The target is a thioredoxin domain-containing protein from Gammaproteobacteria.

Target sequence: MEALAHDDLHERLARARGVVLLLFTAVGCGVCRQMRAALTQCQALRVIEVDAGLDPALANEFDVFHLPALFVYRDGRYHGPLAVEPLPARIEAGLSALLAAPAQDPP

Starting nanobody, numbered sequentially along its chain: QVQLVESGGGLVQAGGSLRLSCAASGFTFSTYSAHWYRQAPGKEREWVAAIDAGGTRTHYADSVKGRFTISRDNAKNTVYLQMNSLKPEDTAVYYCNVNSYGGDGRRRGYWGQGTQVTVSA

Computed backbone of the complex, before any changes:
């Protein structure tokens, strides 16, 4: 998982090929640890992690009120938030559903 | 009791400067990120700037980059917004906001009551 500055994030997402998940976390968030573990068990996923405490502007931009928060990109296009339990099967099923729909305007 | 009190607003000519302050009390300010928002008449409240709890990273809306500087002094429980090269479109009520995420992942925060900034042409 990667940590990025605000200005670099949008450029990185726009250039990324394949599925990229944007994950918001914070220091001391126990449920965030569970999501990280579940994501490492999923295949063919790139995860970019944003610390909401260090990058509060990005957390505001994505309207993040609860952690962990996941947002889905494919080939530089936004596909929406992913609200699932931190289990690999649930993550993969949720991704398939979001990616079957058209890309959206970012939050 | 928790308080966020903004000050430093007022009337200024275009091209001028103002420095806003937000004094915090009643909670552990140093563990919260701090933000400035503004709301112009007839418009929705918009985000302006943010600074992390430790003061190591700052962030700005595109409309204010290069003109505004957010800073904080955790010893004084205060966050600042230095506003330079002010434009009439900067006219708004400016609000101080602080946030923290707990171990449960929930966002907690507080808002100030706002201070008016008016920039005349």
């Amino acid at each position: 998982m990667e940590a990025l500055a605000h200005d670099d994030l949008h450029e990185r997402l726009a250039r990324a090929r394949g599925v990229v998940l944007l994950l918001f976390t914070a220091v001391g968030c126990g449920v965030c640890r569970q999501m990280r573990a579940a994501l490492t068990q999923c295949q063919a996923l790139r995860v970019i992690e944003v610390d909401a405490g260090l990058d509060p502007a990005l957390a505001n931009e994505f309207d993040v009120f609860h952690l962990p928060a996941l947002f889905v990109y494919r080939d530089g296009r936004y596909h929406g938030p992913l609200a699932v339990e931190p289990l690999p099967a649930r993550i993969e099923a949720g991704l398939s559903a979001l990616l079957a729909a058209p890309a959206q305007d970012p939050p | 009791q928790v308080q966020l009190v903004e000050s430093g607003g007022g009337l200024v000519q275009a091209g001028g400067s103002l420095r806003l302050s937000c004094a915090a009390s009643g909670f552990t300010f140093s563990t919260y990120s701090a933000h400035w928002y503004r709301q112009a008449p007839g418009k929705e409240r918009e985000w302006v700037a943010a600074i992390d709890a430790g003061g190591t990273r700052t962030h700005y809306a595109d409309s204010v980059k290069g003109r505004f500087t957010i800073s904080r002094d955790n010893a004084k429980n205060t966050v600042y917004l230095q506003m330079n090269s002010l434009k009439p479109e900067d006219t708004a009520v400016y609000y101080c906001n602080v946030n923290s995420y707990g171990g449960d992942g929930r966002r907690r925060g507080y808002w100030g009551q706002g201070t008016q900034v008016t920039v005349s042409a």

Every structure and binding outcome described here was computed, not measured.

The first trial changed the nanobody's aspartate 52 to asparagine in CDR2 and arginine 107 to tyrosine in CDR3. Predicted binding was greatly reduced. Asp52 had rested against the target's Leu54, while Arg107 had hydrogen-bonded to the target's Asn60 and the backbones of Val64 and Phe65, also packing against Phe65. The variant had no reliable pose, and either replacement could have been responsible. The starting sequence remained the working design.

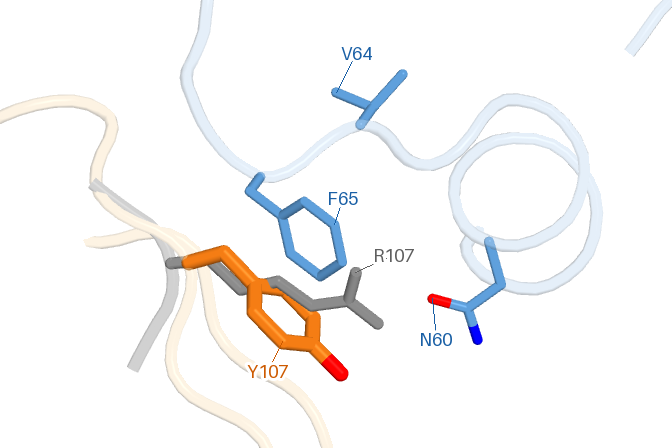
Arginine 107 to tyrosine near the target's Asn60, Val64 and Phe65, with the old side chain gray, the new one orange and target residues blue. Only one of the repeated predictions is pictured each time, with dashes for its possible hydrogen bonds; the text goes by what most predictions agree on, which may be fewer bonds.

Trial 2 changed glycine 102 to aspartate in CDR3, and predicted binding was essentially unchanged. The glycine had only grazed the target's Cys29, and the aspartate made no consistent contact. The position apparently had room for a small acidic side chain, but the replacement was not kept.

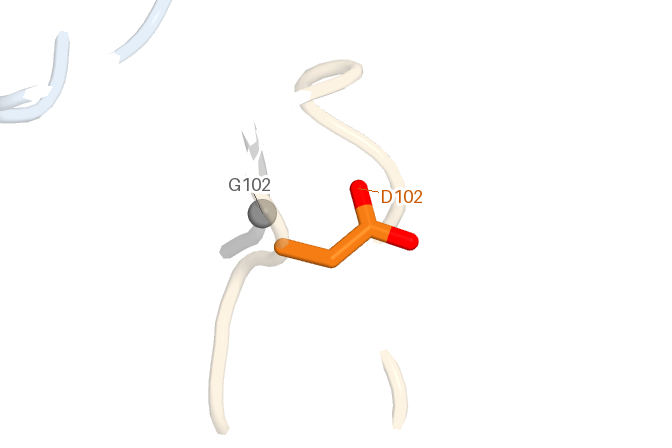
Glycine 102 to aspartate, with no target residue near enough to draw.

Trial 3 paired aspartate 52 to serine with arginine 107 to methionine. The modelled interaction got much weaker, and no dependable pose emerged. Methionine is long and flexible like arginine but lacks its hydrogen-bond donors, while serine offers less surface to the target's Leu54. Either loss might have mattered.

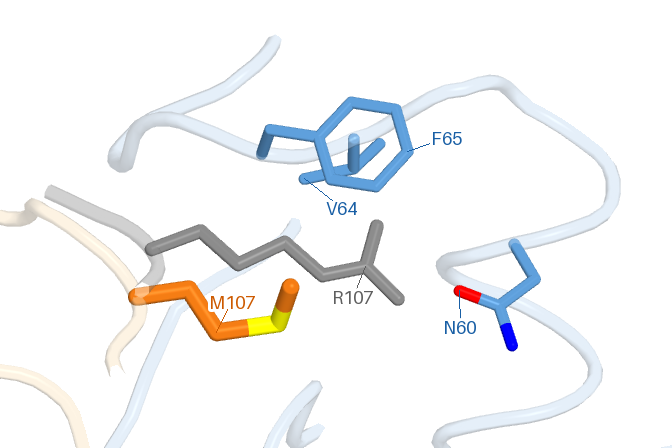
Arginine 107 to methionine beside the target's Asn60, Val64 and Phe65.

Trial 4 changed histidine 35 to leucine in CDR1 and tyrosine 101 to leucine in CDR3. This variant was predicted to bind far worse. His35 had contacted the target's Pro56 and hydrogen-bonded to Asn60. Tyr101 had lain against the target's Ala52 and Leu67, with a hydrogen bond to the Val64 backbone. Leucine supplies neither a ring nor a polar group, which may be why no convincing pose remained.

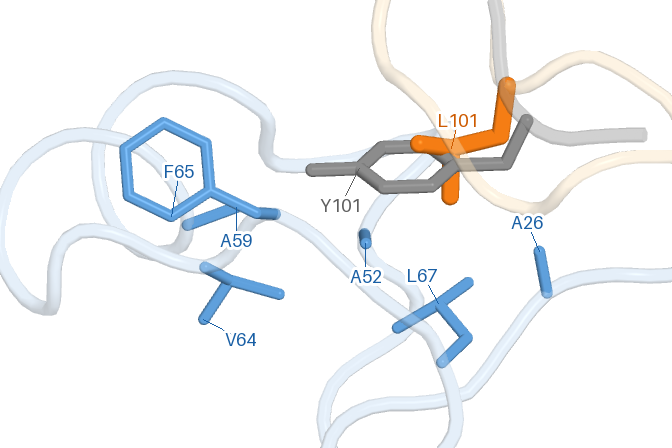
Tyrosine 101 to leucine among target residues including Ala52, Val64 and Leu67.

In trial 5, alanine 50 to leucine in CDR2 came with glycine 102 to arginine. The pair underperformed badly in silico. Ala50 had lightly brushed the target's Pro56 and Ala57, and Gly102 its Cys29, so there was little contact to lose. Crowding by either larger side chain is plausible, but without a reliable pose this remained a guess.

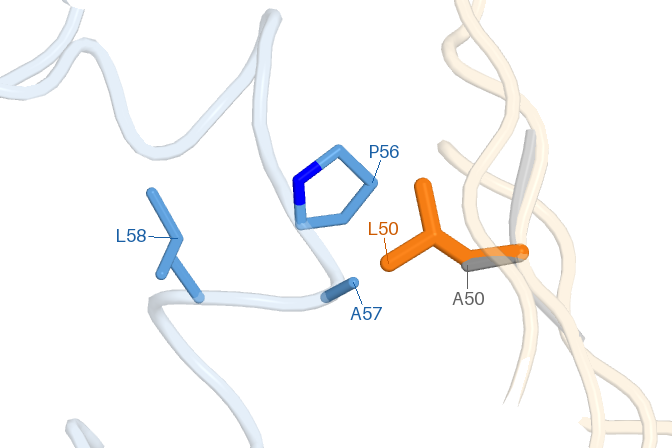
Alanine 50 to leucine, overlaid on the starting pose near the target's Pro56, Ala57 and Leu58.

Trial 6 made two CDR3 replacements, arginine 107 to tyrosine and arginine 108 to tyrosine. Predicted binding fell sharply, leaving no trustworthy pose. Arg108 had made no lasting contact with the target, so suspicion fell mainly on the loss of Arg107's side-chain interactions, although Arg108 could have supported the loop's shape.

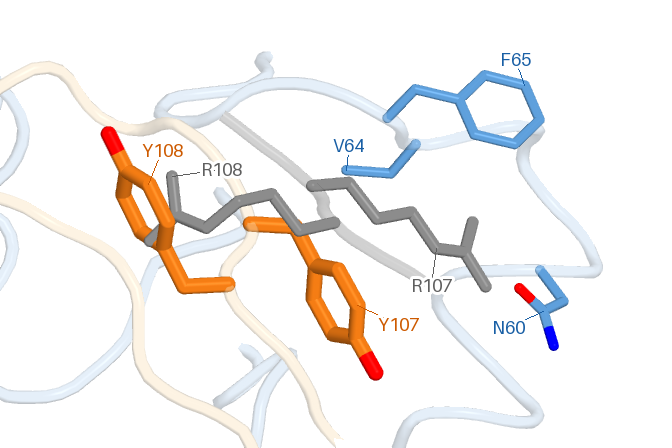
Arginine 107 to tyrosine and arginine 108 to tyrosine, with the target's Asn60, Val64 and Phe65.

Trial 7 combined serine 33 to asparagine in CDR1 with glycine 105 to leucine in CDR3. The modelled interaction became far weaker. Ser33 had sat against the target's Pro56, and Gly105 had formed a backbone-to-backbone hydrogen bond with the target's Leu67. Glycine permits close approaches and unusual backbone angles, so leucine may have disrupted that pairing. The variant could not be placed with confidence.

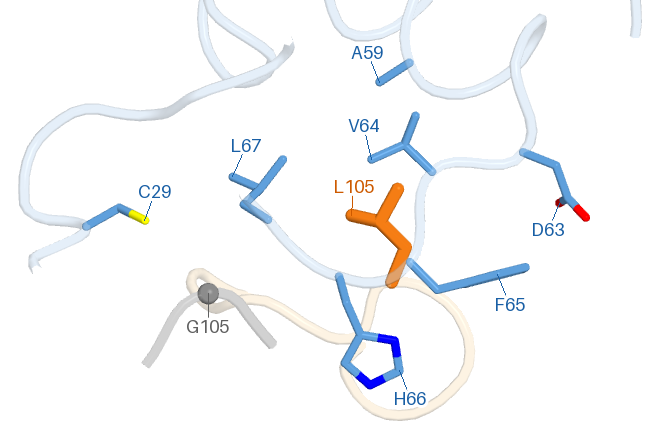
Glycine 105 to leucine, overlaid on the starting pose near target residues including Phe65, His66 and Leu67.

Trial 8 changed only aspartate 104 to phenylalanine in CDR3, and the variant was predicted to bind much worse. Asp104 had merely skimmed the target's Val31 and Leu67, so its contacts do not explain the loss of a reliable pose. Perhaps this part of the loop suits a polar side chain better than a bulky aromatic one.

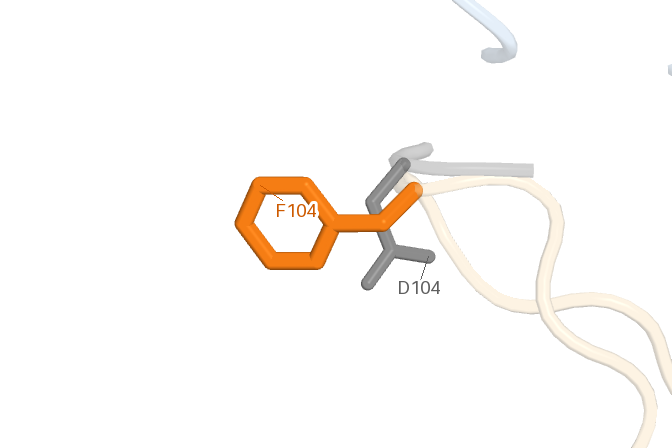
Aspartate 104 to phenylalanine, with no target residue within drawing range.

Trial 9 joined aspartate 52 to proline with glycine 105 to tyrosine. Predicted binding dropped steeply, and the pose was again uncertain. Proline could have distorted CDR2 where it met the target's Leu54, while tyrosine could have hindered the backbone pairing with the target's Leu67. The two effects could not be separated.

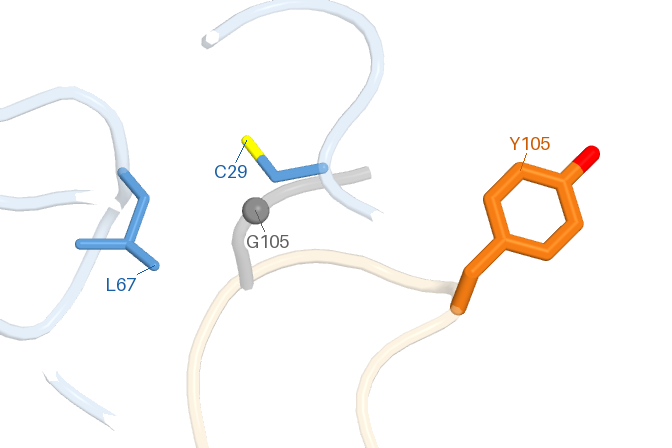
Glycine 105 to tyrosine, overlaid on the starting pose beside the target's Cys29 and Leu67.

Trial 10 changed arginine 107 to glycine alone. It underperformed by a wide margin in silico and gave no credible pose. Glycine removed the side chain that had reached toward the target's Asn60, Val64 and Phe65, and probably loosened the loop as well. The starting pose therefore appeared to depend on Arg107.

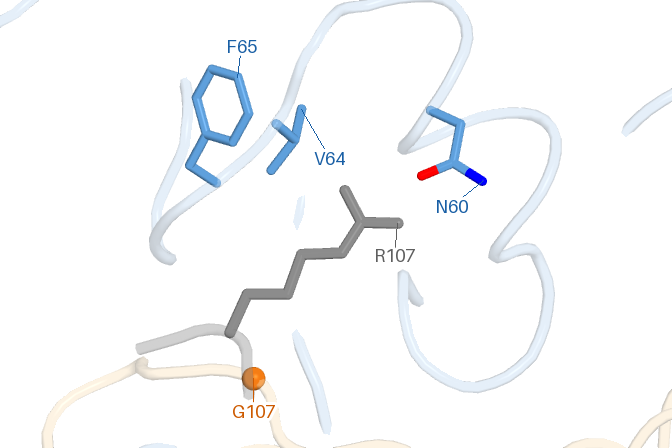
Arginine 107 to glycine next to the target's Asn60, Val64 and Phe65.

Trial 11 combined serine 33 to asparagine with glycine 102 to aspartate. Predicted binding was greatly improved. The nanobody shifted on the target: position 33 left Pro56 to lie against Gly53 and Leu54, while Asp102 lightly touched Gly28 and Cys29. The binder's His35 now packed against the target's Leu54 and hydrogen-bonded to the Gly53 backbone, and its Arg57 formed a salt bridge with the target's Asp51. In exchange, the binder's His35 and Tyr37 lost their hydrogen bonds to the target's Asn60, and its Trp47 left the target's Ala57.

Asp102 alone had made no difference, which suggests that Asn33 was needed, though it was never tested alone and the two may have cooperated. The result also pointed toward Leu105 as the problem in trial 7. This variant became the working design.

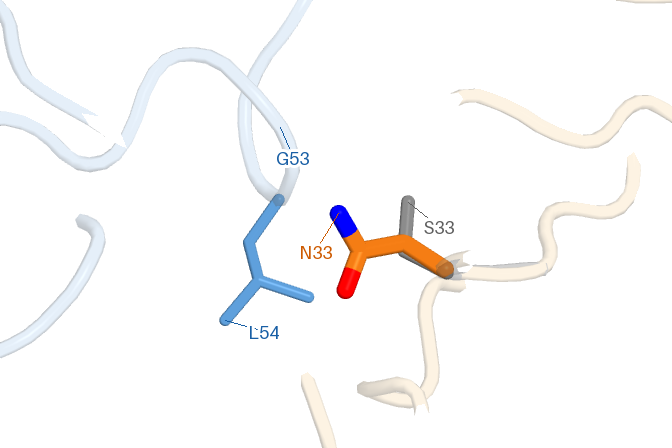
Serine 33 to asparagine, with the two binders superimposed beside the target's Gly53 and Leu54.

Trial 12 changed isoleucine 51 to threonine and arginine 57 to lysine, both in CDR2. The modelled interaction stayed about as strong. Isoleucine and threonine each made only glancing contact with the target's Leu54. Lysine kept the positive charge but lost the salt bridge to the target's Asp51 and most of the packing on Leu54, so those contacts seemed dispensable. Neither replacement was carried forward.

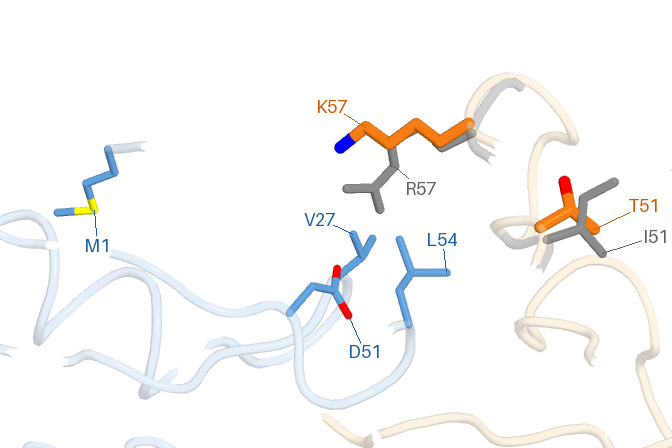
Arginine 57 to lysine and isoleucine 51 to threonine, near target residues including Asp51 and Leu54.

Trial 13 changed tyrosine 101 to serine, and the variant was predicted to bind far worse. In the working design, Tyr101 lay against the target's Ala26, Ala52, Gly53 and Leu67, a largely nonpolar patch well suited to a broad ring. Serine retains a hydroxyl but cannot cover that surface, which probably explains why no reliable pose was found. The leucine variant in trial 4 was consistent with this reading.

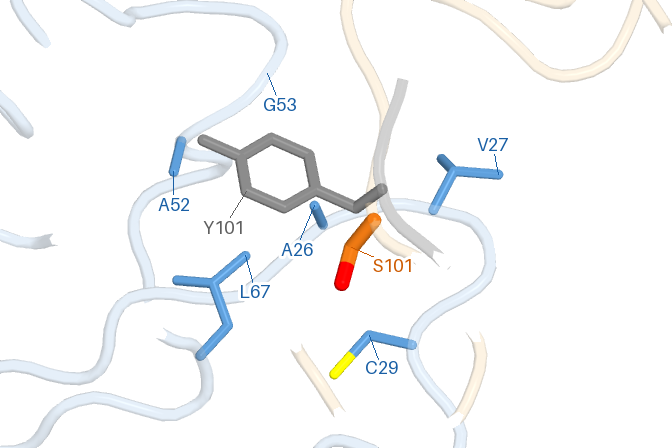
Tyrosine 101 to serine amid target residues including Ala26, Ala52, Gly53 and Leu67.

Trial 14 changed glycine 103 to aspartate in CDR3. The modelled interaction got stronger. Gly103 already made backbone hydrogen bonds with the target's Gly30 and Val31, at the start of a helix. Aspartate preserved these, adding another hydrogen bond to the Gly30 backbone and a salt bridge with the target's Arg33. The first turn of a helix exposes backbone NH groups, so a short acidic side chain probably suited both the helix and the nearby positive charge. Asp103 joined the working design.

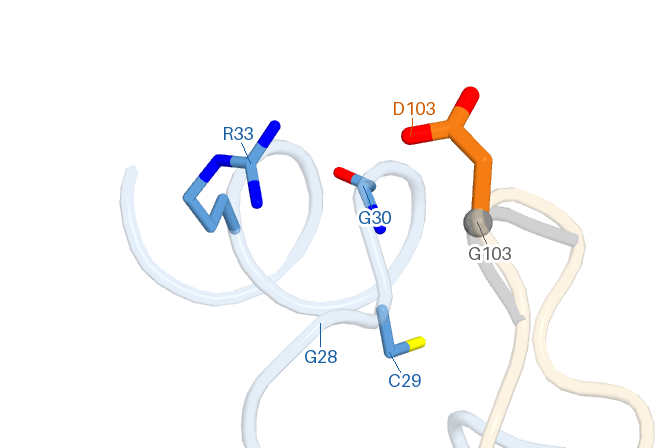
Glycine 103 to aspartate beside the target's Gly28, Cys29, Gly30 and Arg33.

Trial 15 paired arginine 57 to lysine with aspartate 104 to glutamine, leaving predicted binding about the same. Lysine again gave up the salt bridge with the target's Asp51 and only brushed Leu54. Glutamine grazed the target's Val31 and Leu67 just as aspartate had, suggesting that position 104 did not require a negative charge. The working design stayed as it was.

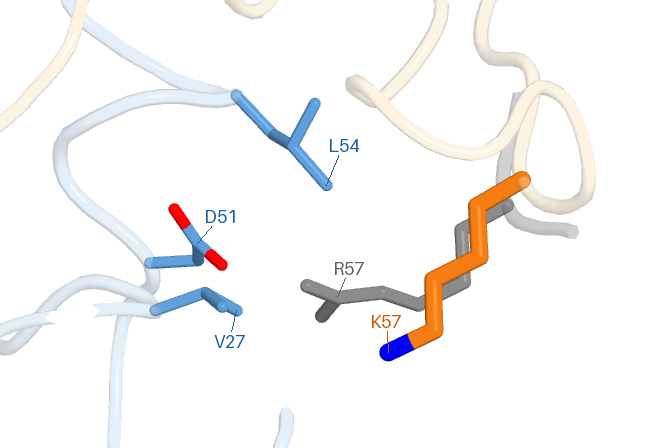
Arginine 57 to lysine near the target's Val27, Asp51 and Leu54.

Trial 16 changed histidine 59 to phenylalanine in CDR2 and arginine 107 to histidine. The variant performed on a par with the working design in silico. Phe59 kept the contact with the target's Leu54 and also reached Leu4, but the binder's Arg57 lost its contacts with the target's Asp51 and Leu54, possibly offsetting any gain. Arg107, which in the shifted pose only skimmed the target's Pro56 and Asn60, gave way to a histidine that skimmed Phe65. Its earlier importance evidently belonged to the starting pose. Neither replacement was kept.

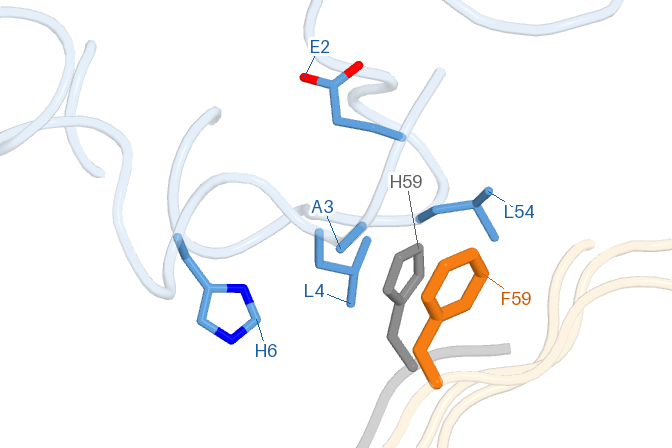
Histidine 59 to phenylalanine among target residues including Leu4 and Leu54.

Trial 17 changed serine 100 to arginine and arginine 107 to proline, both in CDR3. This variant outperformed the working design in silico. Neither residue at position 100 made steady contact with the target, whereas Pro107 traded arginine's faint contacts for packing against the target's Phe65. Proline sits well on aromatic rings and may also have stiffened the loop, but an indirect contribution from Arg100 cannot be excluded. Both replacements were kept.

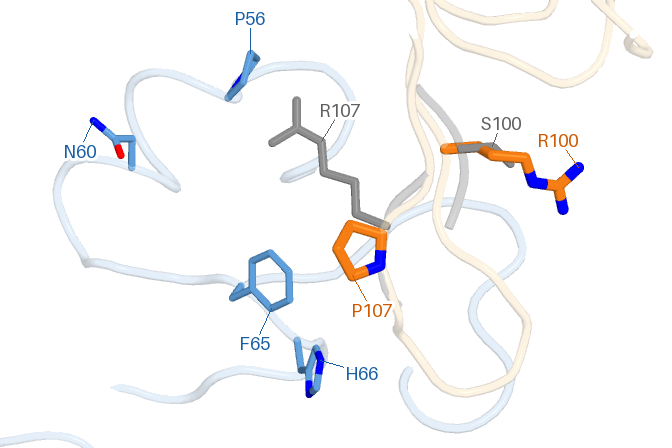
Arginine 107 to proline and serine 100 to arginine, with the target's Pro56, Asn60, Phe65 and His66.

That variant was the best design overall, carrying Asn33, Arg100, Asp102, Asp103 and Pro107. It had a confidently modelled interface and was predicted to bind far better than the starting nanobody.

Final sequence: QVQLVESGGGLVQAGGSLRLSCAASGFTFSTYNAHWYRQAPGKEREWVAAIDAGGTRTHYADSVKGRFTISRDNAKNTVYLQMNSLKPEDTAVYYCNVNRYDDDGRPRGYWGQGTQVTVSA

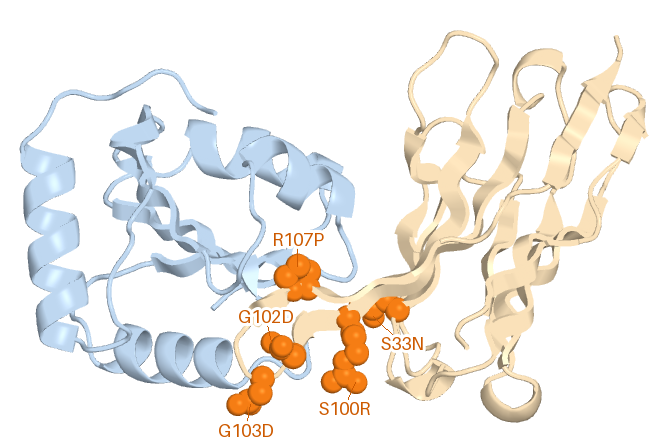
The whole final complex, with the target pale blue, the binder pale orange and side chains that differ from the start as orange spheres.

The predictions favor a binder that encloses the target's Gly53 and Leu54. In the final model, the binder's His35, Ala50, Asp52, Arg57 and His59 surrounded that leucine, while its His35 and Asn99 hydrogen-bonded to the glycine's backbone. This arrangement arrived with Asn33 and Asp102 together.

In CDR3, the models favor an aromatic ring at 101 to cover the target's Ala26, Ala52 and Leu67, and a short acidic side chain at 103 for the target's Gly30 and Arg33. They also favor keeping glycine at 105 for backbone pairing with the target's Leu67, followed by Arg106 against the target's His66 and proline at 107, alongside Arg100, for the target's Phe65.

The binder's positions 51, 57 and 59 appeared more tolerant. At the framework edge, its Lys65 formed a salt bridge with the target's Asp7, and its Asp62 lay near that same negative charge, but neither was tested. The predictions argue against shrinking Tyr101, putting phenylalanine at 104 or, less certainly, adding bulk at 105. They also caution that a residue critical in one pose, as Arg107 was, can become replaceable in another.